# Side-chain chemistry at a nanobody interface with an NAD-binding protein

A helical surface that mixes small nonpolar side chains with long charged ones poses a double problem: a binder must cover alanines and glycines that offer little to grip, while accommodating the glutamate, lysine and arginine beside them. The site examined here, on an NAD-binding protein from Hyphomicrobiales, is such a surface, and the binder is a 113-residue nanobody (VHH). All structures and mutational effects are computed, not measured by experiment.

Target sequence: MTKLINNVLTVSNLRNIVEAFALAKAAGVDLRALQGALAHSSGGSFILQAIGHKIGPGIAEHIAALNRKDVHAFAEAMRARGLDPATIEEWAISGPDGLPALVNAMTVPTS

Starting nanobody: DVQLVESGGGLVQPGGSLRLSCAASESGFPALVMAWYRQGPGEQRELVAVITVFGTAVYADSVKGRFTISRDNAKNMVYLLMSNLRPEDTAVYYCNRDNEEPWGQGTQVTVSS

Residues are numbered sequentially along each chain, without an antibody numbering scheme. In the starting design, CDR1 residue F29 rests against target P100 and N104, while its neighbours L32 and V33 meet around target A22. CDR2 lays F54 across two target helices, and its T52 and T56 form hydrogen bonds to target E19. In CDR3, D98 pairs with target K25. Each mutant is made from the running best, initially this design, and compared with it.

## CDR1 and CDR2 against the target helices

The mutation L32S greatly weakens predicted affinity for the target. Binder L32 lies against target A22, A101, L102 and A105, an entirely nonpolar patch, and the serine mutant cannot be placed on the target with confidence. Serine is shorter and polar, so it probably leaves much of this patch uncovered.

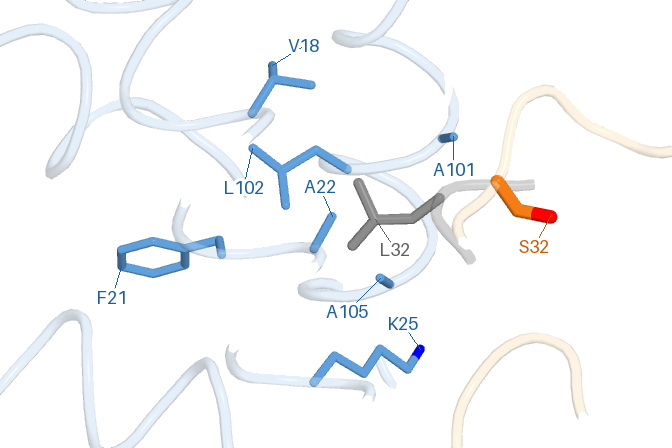
Close-up of L32S, with the old side chain in gray, the new one in orange and target residues, including A22, A101, L102 and A105, in blue. Throughout, dashed lines are the polar contacts of just the one model drawn; the text counts only contacts that most of the models share.

Per the model, F54G lowers affinity sharply. In CDR2, F54 spans target R15, V18 and E19 on one helix and S94, G95 and G98 on another. No reliable binding geometry emerges with glycine, which presumably leaves a gap between these helices and may also loosen the loop.

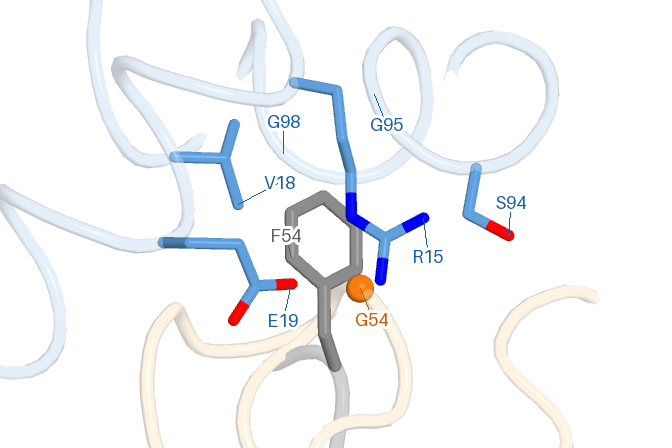
F54G beside target R15, V18, E19, S94, G95 and G98.

With L32H introduced, the computed affinity of the binder falls steeply. The leucine's contacts with target L102 and the surrounding alanines give way to an uncertain complex. Histidine supplies the bulk that serine lacks, but as a flat, polar ring, which suggests that this patch needs nonpolar character and suitable shape as well as volume.

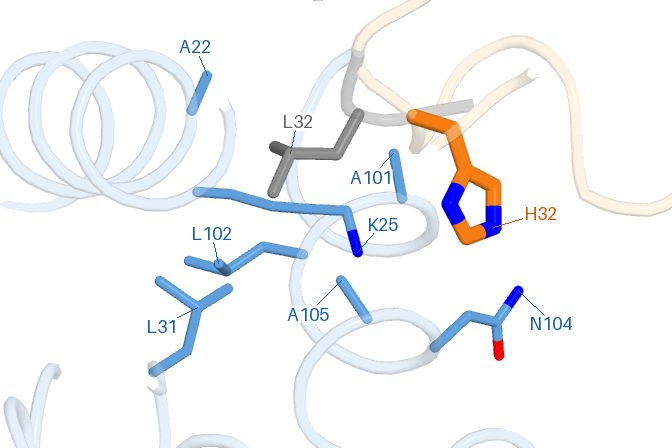
L32H overlaid on the earlier design's pose, near target A22, K25, A101, L102 and A105.

For this binder, A31D is predicted to hinder binding. Binder A31 only grazes target A101, yet the aspartate mutant has no dependable placement. So light a contact explains little, although bringing a carboxylate close to a nonpolar surface may carry a cost in lost hydration.

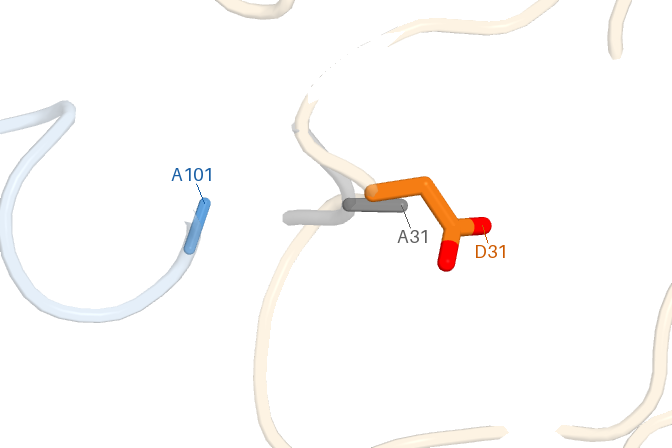
A31D next to target A101.

V50I leaves expected affinity essentially as it is. The CDR2 valine just reaches target A26, and isoleucine, one carbon larger, makes fuller contact with the same residue. The extra bulk appears to be tolerated without a clear benefit, so the running best keeps valine.

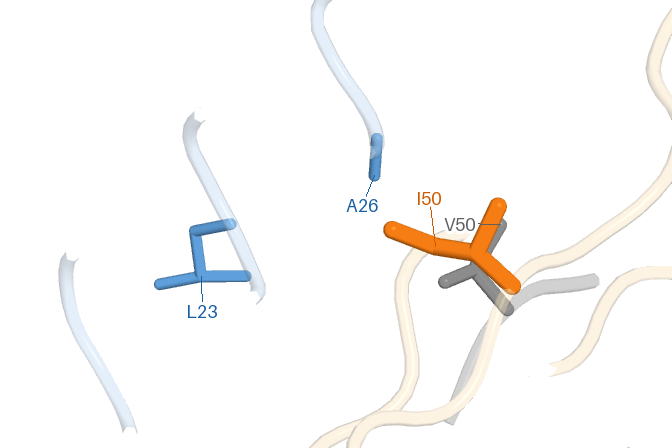
V50I with target L23 and A26.

## CDR3 at target K25, and the CDR2 face

According to the model, D98Y lowers affinity by a wide margin. Binder D98 lies against target K25 and forms a salt bridge with it, whereas the tyrosine mutant yields no trustworthy complex. The mutation removes a charge and adds a large ring at once, so this result alone cannot separate the two, but crowding near the end of the target helix is plausible.

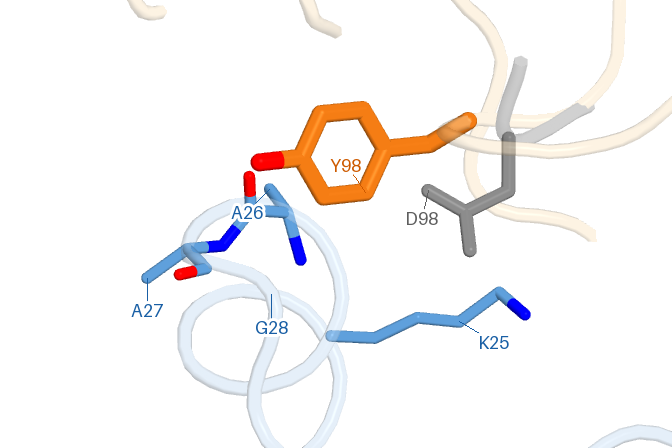
D98Y overlaid on the earlier design's pose, with target K25, A26, A27 and G28.

With V50G in place, predicted affinity falls. The valine's marginal contact with target A26 hardly accounts for this, and the mutant's orientation is too uncertain to inspect. Since isoleucine is tolerated here, a β-branched side chain may help to hold the base of CDR2 in shape, a role that glycine would fill poorly.

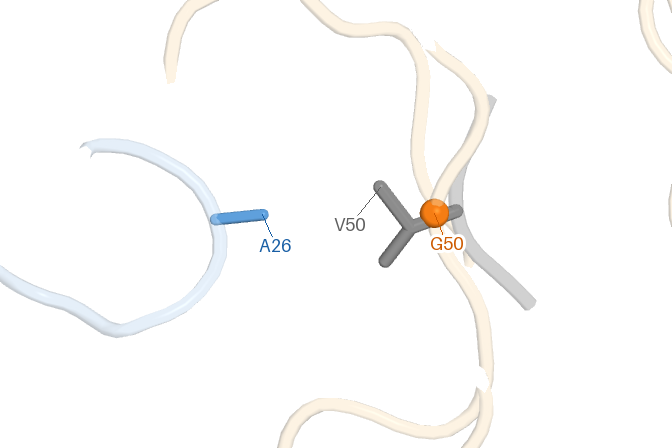
V50G next to target A26.

F54R is expected to hinder binding severely. The phenylalanine's contacts across both helices are replaced by a poorly defined interface. Arginine could in principle pair with target E19, but it would also bring a positive charge near target R15 and a strongly hydrated group against target V18, costs that probably dominate.

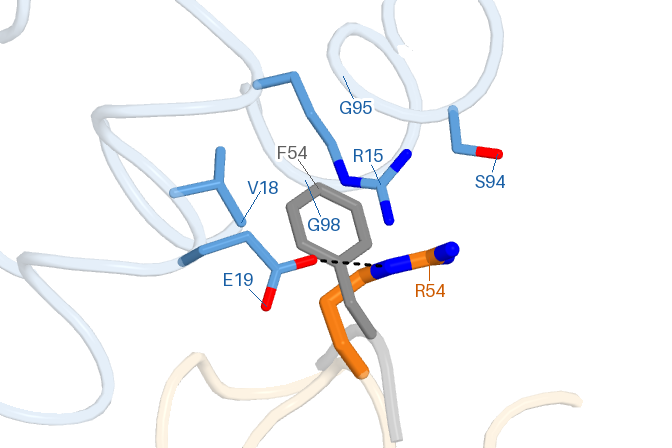
F54R among target R15, V18, E19, S94, G95 and G98.

The opposite charge, F54D, greatly weakens modelled affinity. Again no credible arrangement replaces the packing of the ring, although target R15 is available as a partner. Taken with the arginine result, this suggests that binder position 54 engages mainly the nonpolar parts of its neighbours, including the hydrocarbon stems of target R15 and E19.

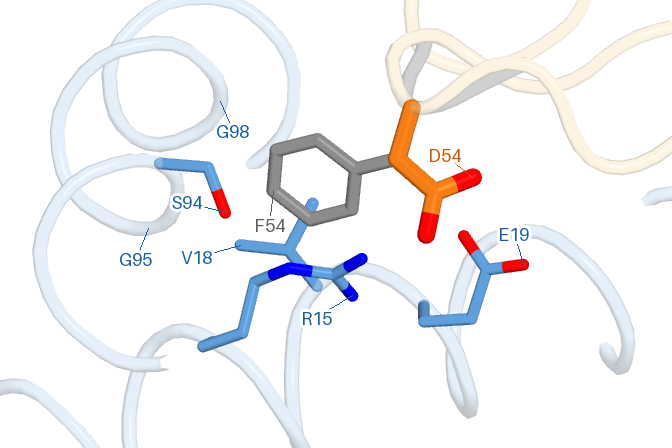
F54D overlaid on the earlier design's pose, with target R15, V18, E19 and S94.

Per the model, D98S boosts affinity, and this mutant becomes the running best. Serine gives up the salt bridge to target K25 but stays against that residue and forms a hydrogen bond to its backbone. The backbone of binder R97 also gains a hydrogen bond to K25, while binder F29 loses contact with target N104. A small polar side chain may let CDR3 settle closer to the helix. The charge at 98 is evidently dispensable, which points to bulk as the problem with tyrosine.

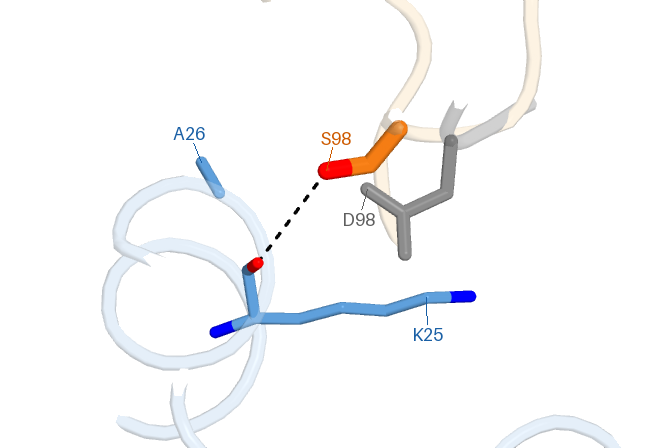
D98S beside target K25 and A26.

## CDR1 over target A22, K25 and A26

With V33F added to the D98S design, computed affinity rises, and the double mutant becomes the running best. Before the mutation, V33 packs only against target K25, whereas phenylalanine covers A22, K25 and A26. Two binder framework residues also engage target A26, Y37 through a hydrogen bond to its backbone and L47 through packing, and binder F29 regains target N104.

In exchange, binder L32 loses target A105, and the hydrogen bonds from binder R97 and S98 to target K25 disappear. The likely explanation for the net gain is that the small alanines leave room for a broad ring, and that the interface resettles around it.

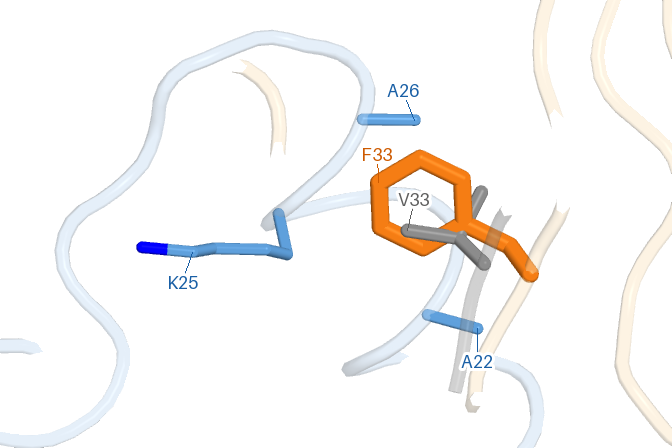
V33F with target A22, K25 and A26.

For this binder, F33Q is predicted to hinder binding strongly, so phenylalanine stays. The ring's coverage of target A22, K25 and A26 has no reliable counterpart in the mutant. Glutamine has comparable reach, but its flexible chain and polar amide are probably a poor match for alanine methyl groups and the stem of a lysine.

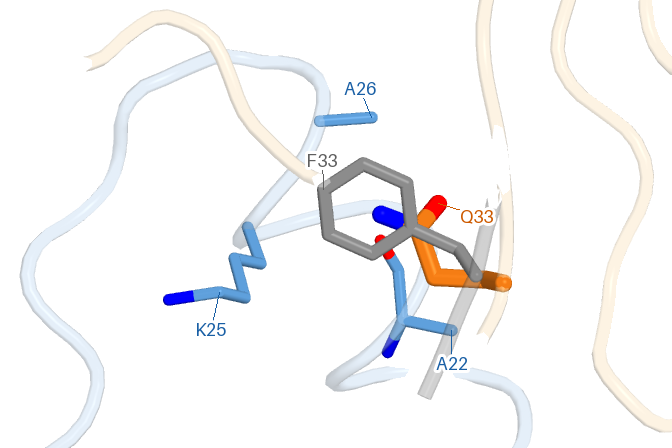
F33Q with target A22, K25 and A26.

## Positions 54, 32 and 98 across the three loops

F54W greatly weakens predicted affinity relative to the double mutant. Binder F54 still sits between target R15, V18 and E19 on one side and S94, G95 and G98 on the other, and with tryptophan the complex becomes uncertain. Aromatic character is retained, so the likelier difficulty is that the larger indole does not fit the space.

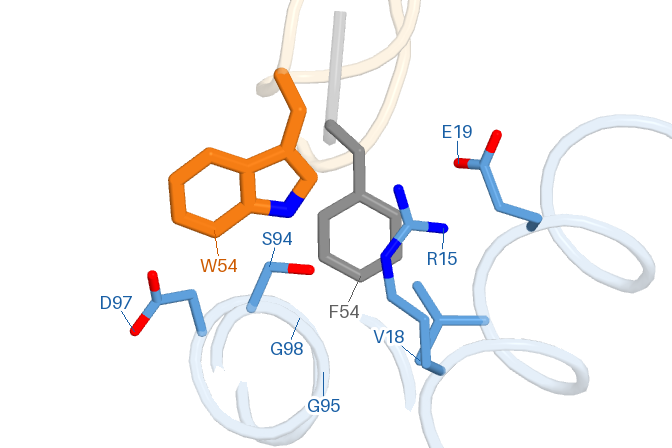
F54W overlaid on the earlier design's pose, near target R15, V18, E19, S94 and D97.

The model indicates that L32H, now made alongside V33F/D98S, lowers affinity drastically. In this background L32 contacts target A22 and L102, and the histidine mutant again lacks a well-defined binding mode. Even with a smaller footprint, the position appears to need a nonpolar side chain, and leucine is kept.

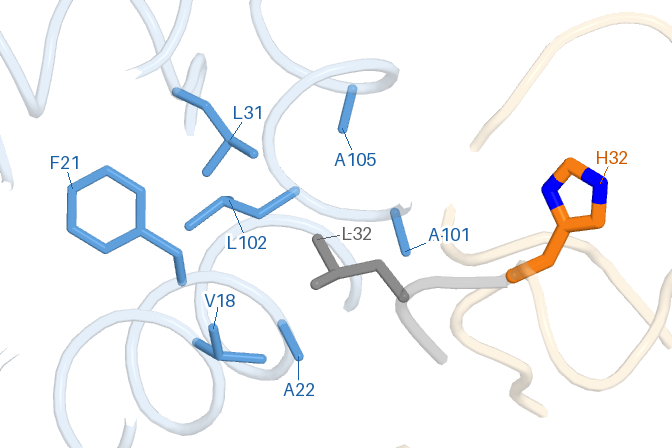
L32H overlaid on the earlier design's pose, near target V18, F21, A22, L102 and A105.

With S98Y introduced, expected affinity falls far below that of the running best. By this stage S98 only brushes target K25, so lost contact is unlikely to explain why the mutant cannot be positioned reliably. Tyrosine fares badly whether it replaces aspartate or serine, which supports the inference that there is little room here.

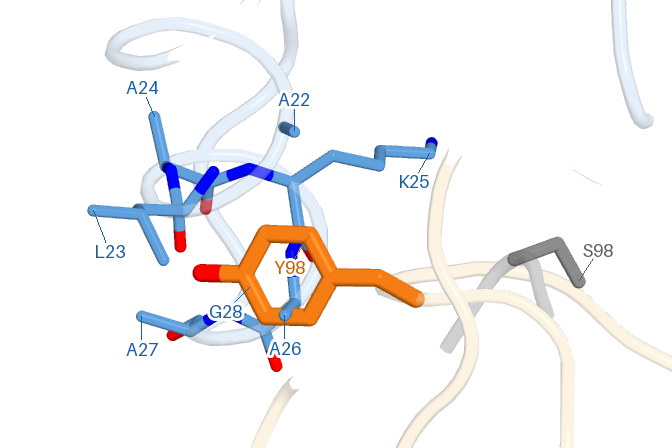
S98Y overlaid on the earlier design's pose, with target A22 through G28.

For this binder, F54L is predicted to help binding, and it is carried forward. Leucine keeps the contacts with target R15, V18, E19 and S94, and exchanges G95 and G98 for D97. Elsewhere, binder L32 regains target A105, and binder E100 loses contact with target T110. An aromatic ring is therefore not required in the model, and a smaller, branched hydrophobic group may seat more comfortably between the helices.

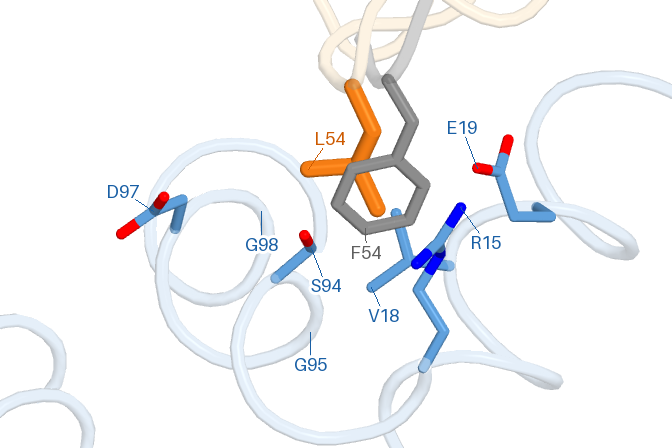
F54L among target R15, V18, E19, S94, G95, D97 and G98.

## The interface as a whole

The best design overall is V33F/F54L/D98S, whose predicted binding is far better than that of the starting nanobody.

Final sequence: DVQLVESGGGLVQPGGSLRLSCAASESGFPALFMAWYRQGPGEQRELVAVITVLGTAVYADSVKGRFTISRDNAKNMVYLLMSNLRPEDTAVYYCNRSNEEPWGQGTQVTVSS

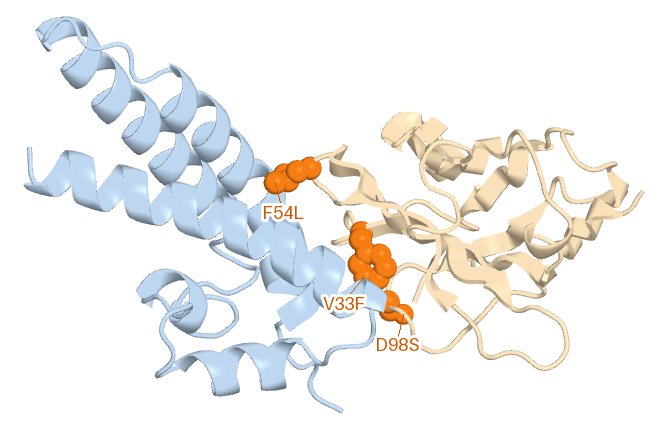
The whole final complex, with the target in pale blue, the binder in pale orange and the side chains that differ from the start as orange spheres.

In this confidently modelled complex, the predictions favor a nonpolar centre with each side chain sized to its site. Leucine at binder position 32 covers target A22, L102 and A105, phenylalanine at 33 lies over target A22, K25 and A26, and leucine at 54 bridges the helices near target V18 and S94. Binder position 50 accepts valine or isoleucine, and position 98 does best with serine, the smallest residue tried there.

Around that centre, binder F29 and V53 meet target A101, binder L47 meets target A26, and binder V58 meets target L23. Polar partners complete the interface: binder T52 and T56 hydrogen-bond to target E19, binder Y37 and N99 hydrogen-bond to the backbone of target A26, and binder E100 forms a salt bridge with target K25. None of these binder positions is varied, so their individual contributions remain untested.

The predictions disfavor polar or charged replacements at 32, 33 and 54, aspartate at 31, glycine at 50 or 54, and oversized rings such as tryptophan at 54 or tyrosine at 98. They favor close nonpolar fit over bulk for its own sake, and over adding a charge simply because an opposite one lies nearby.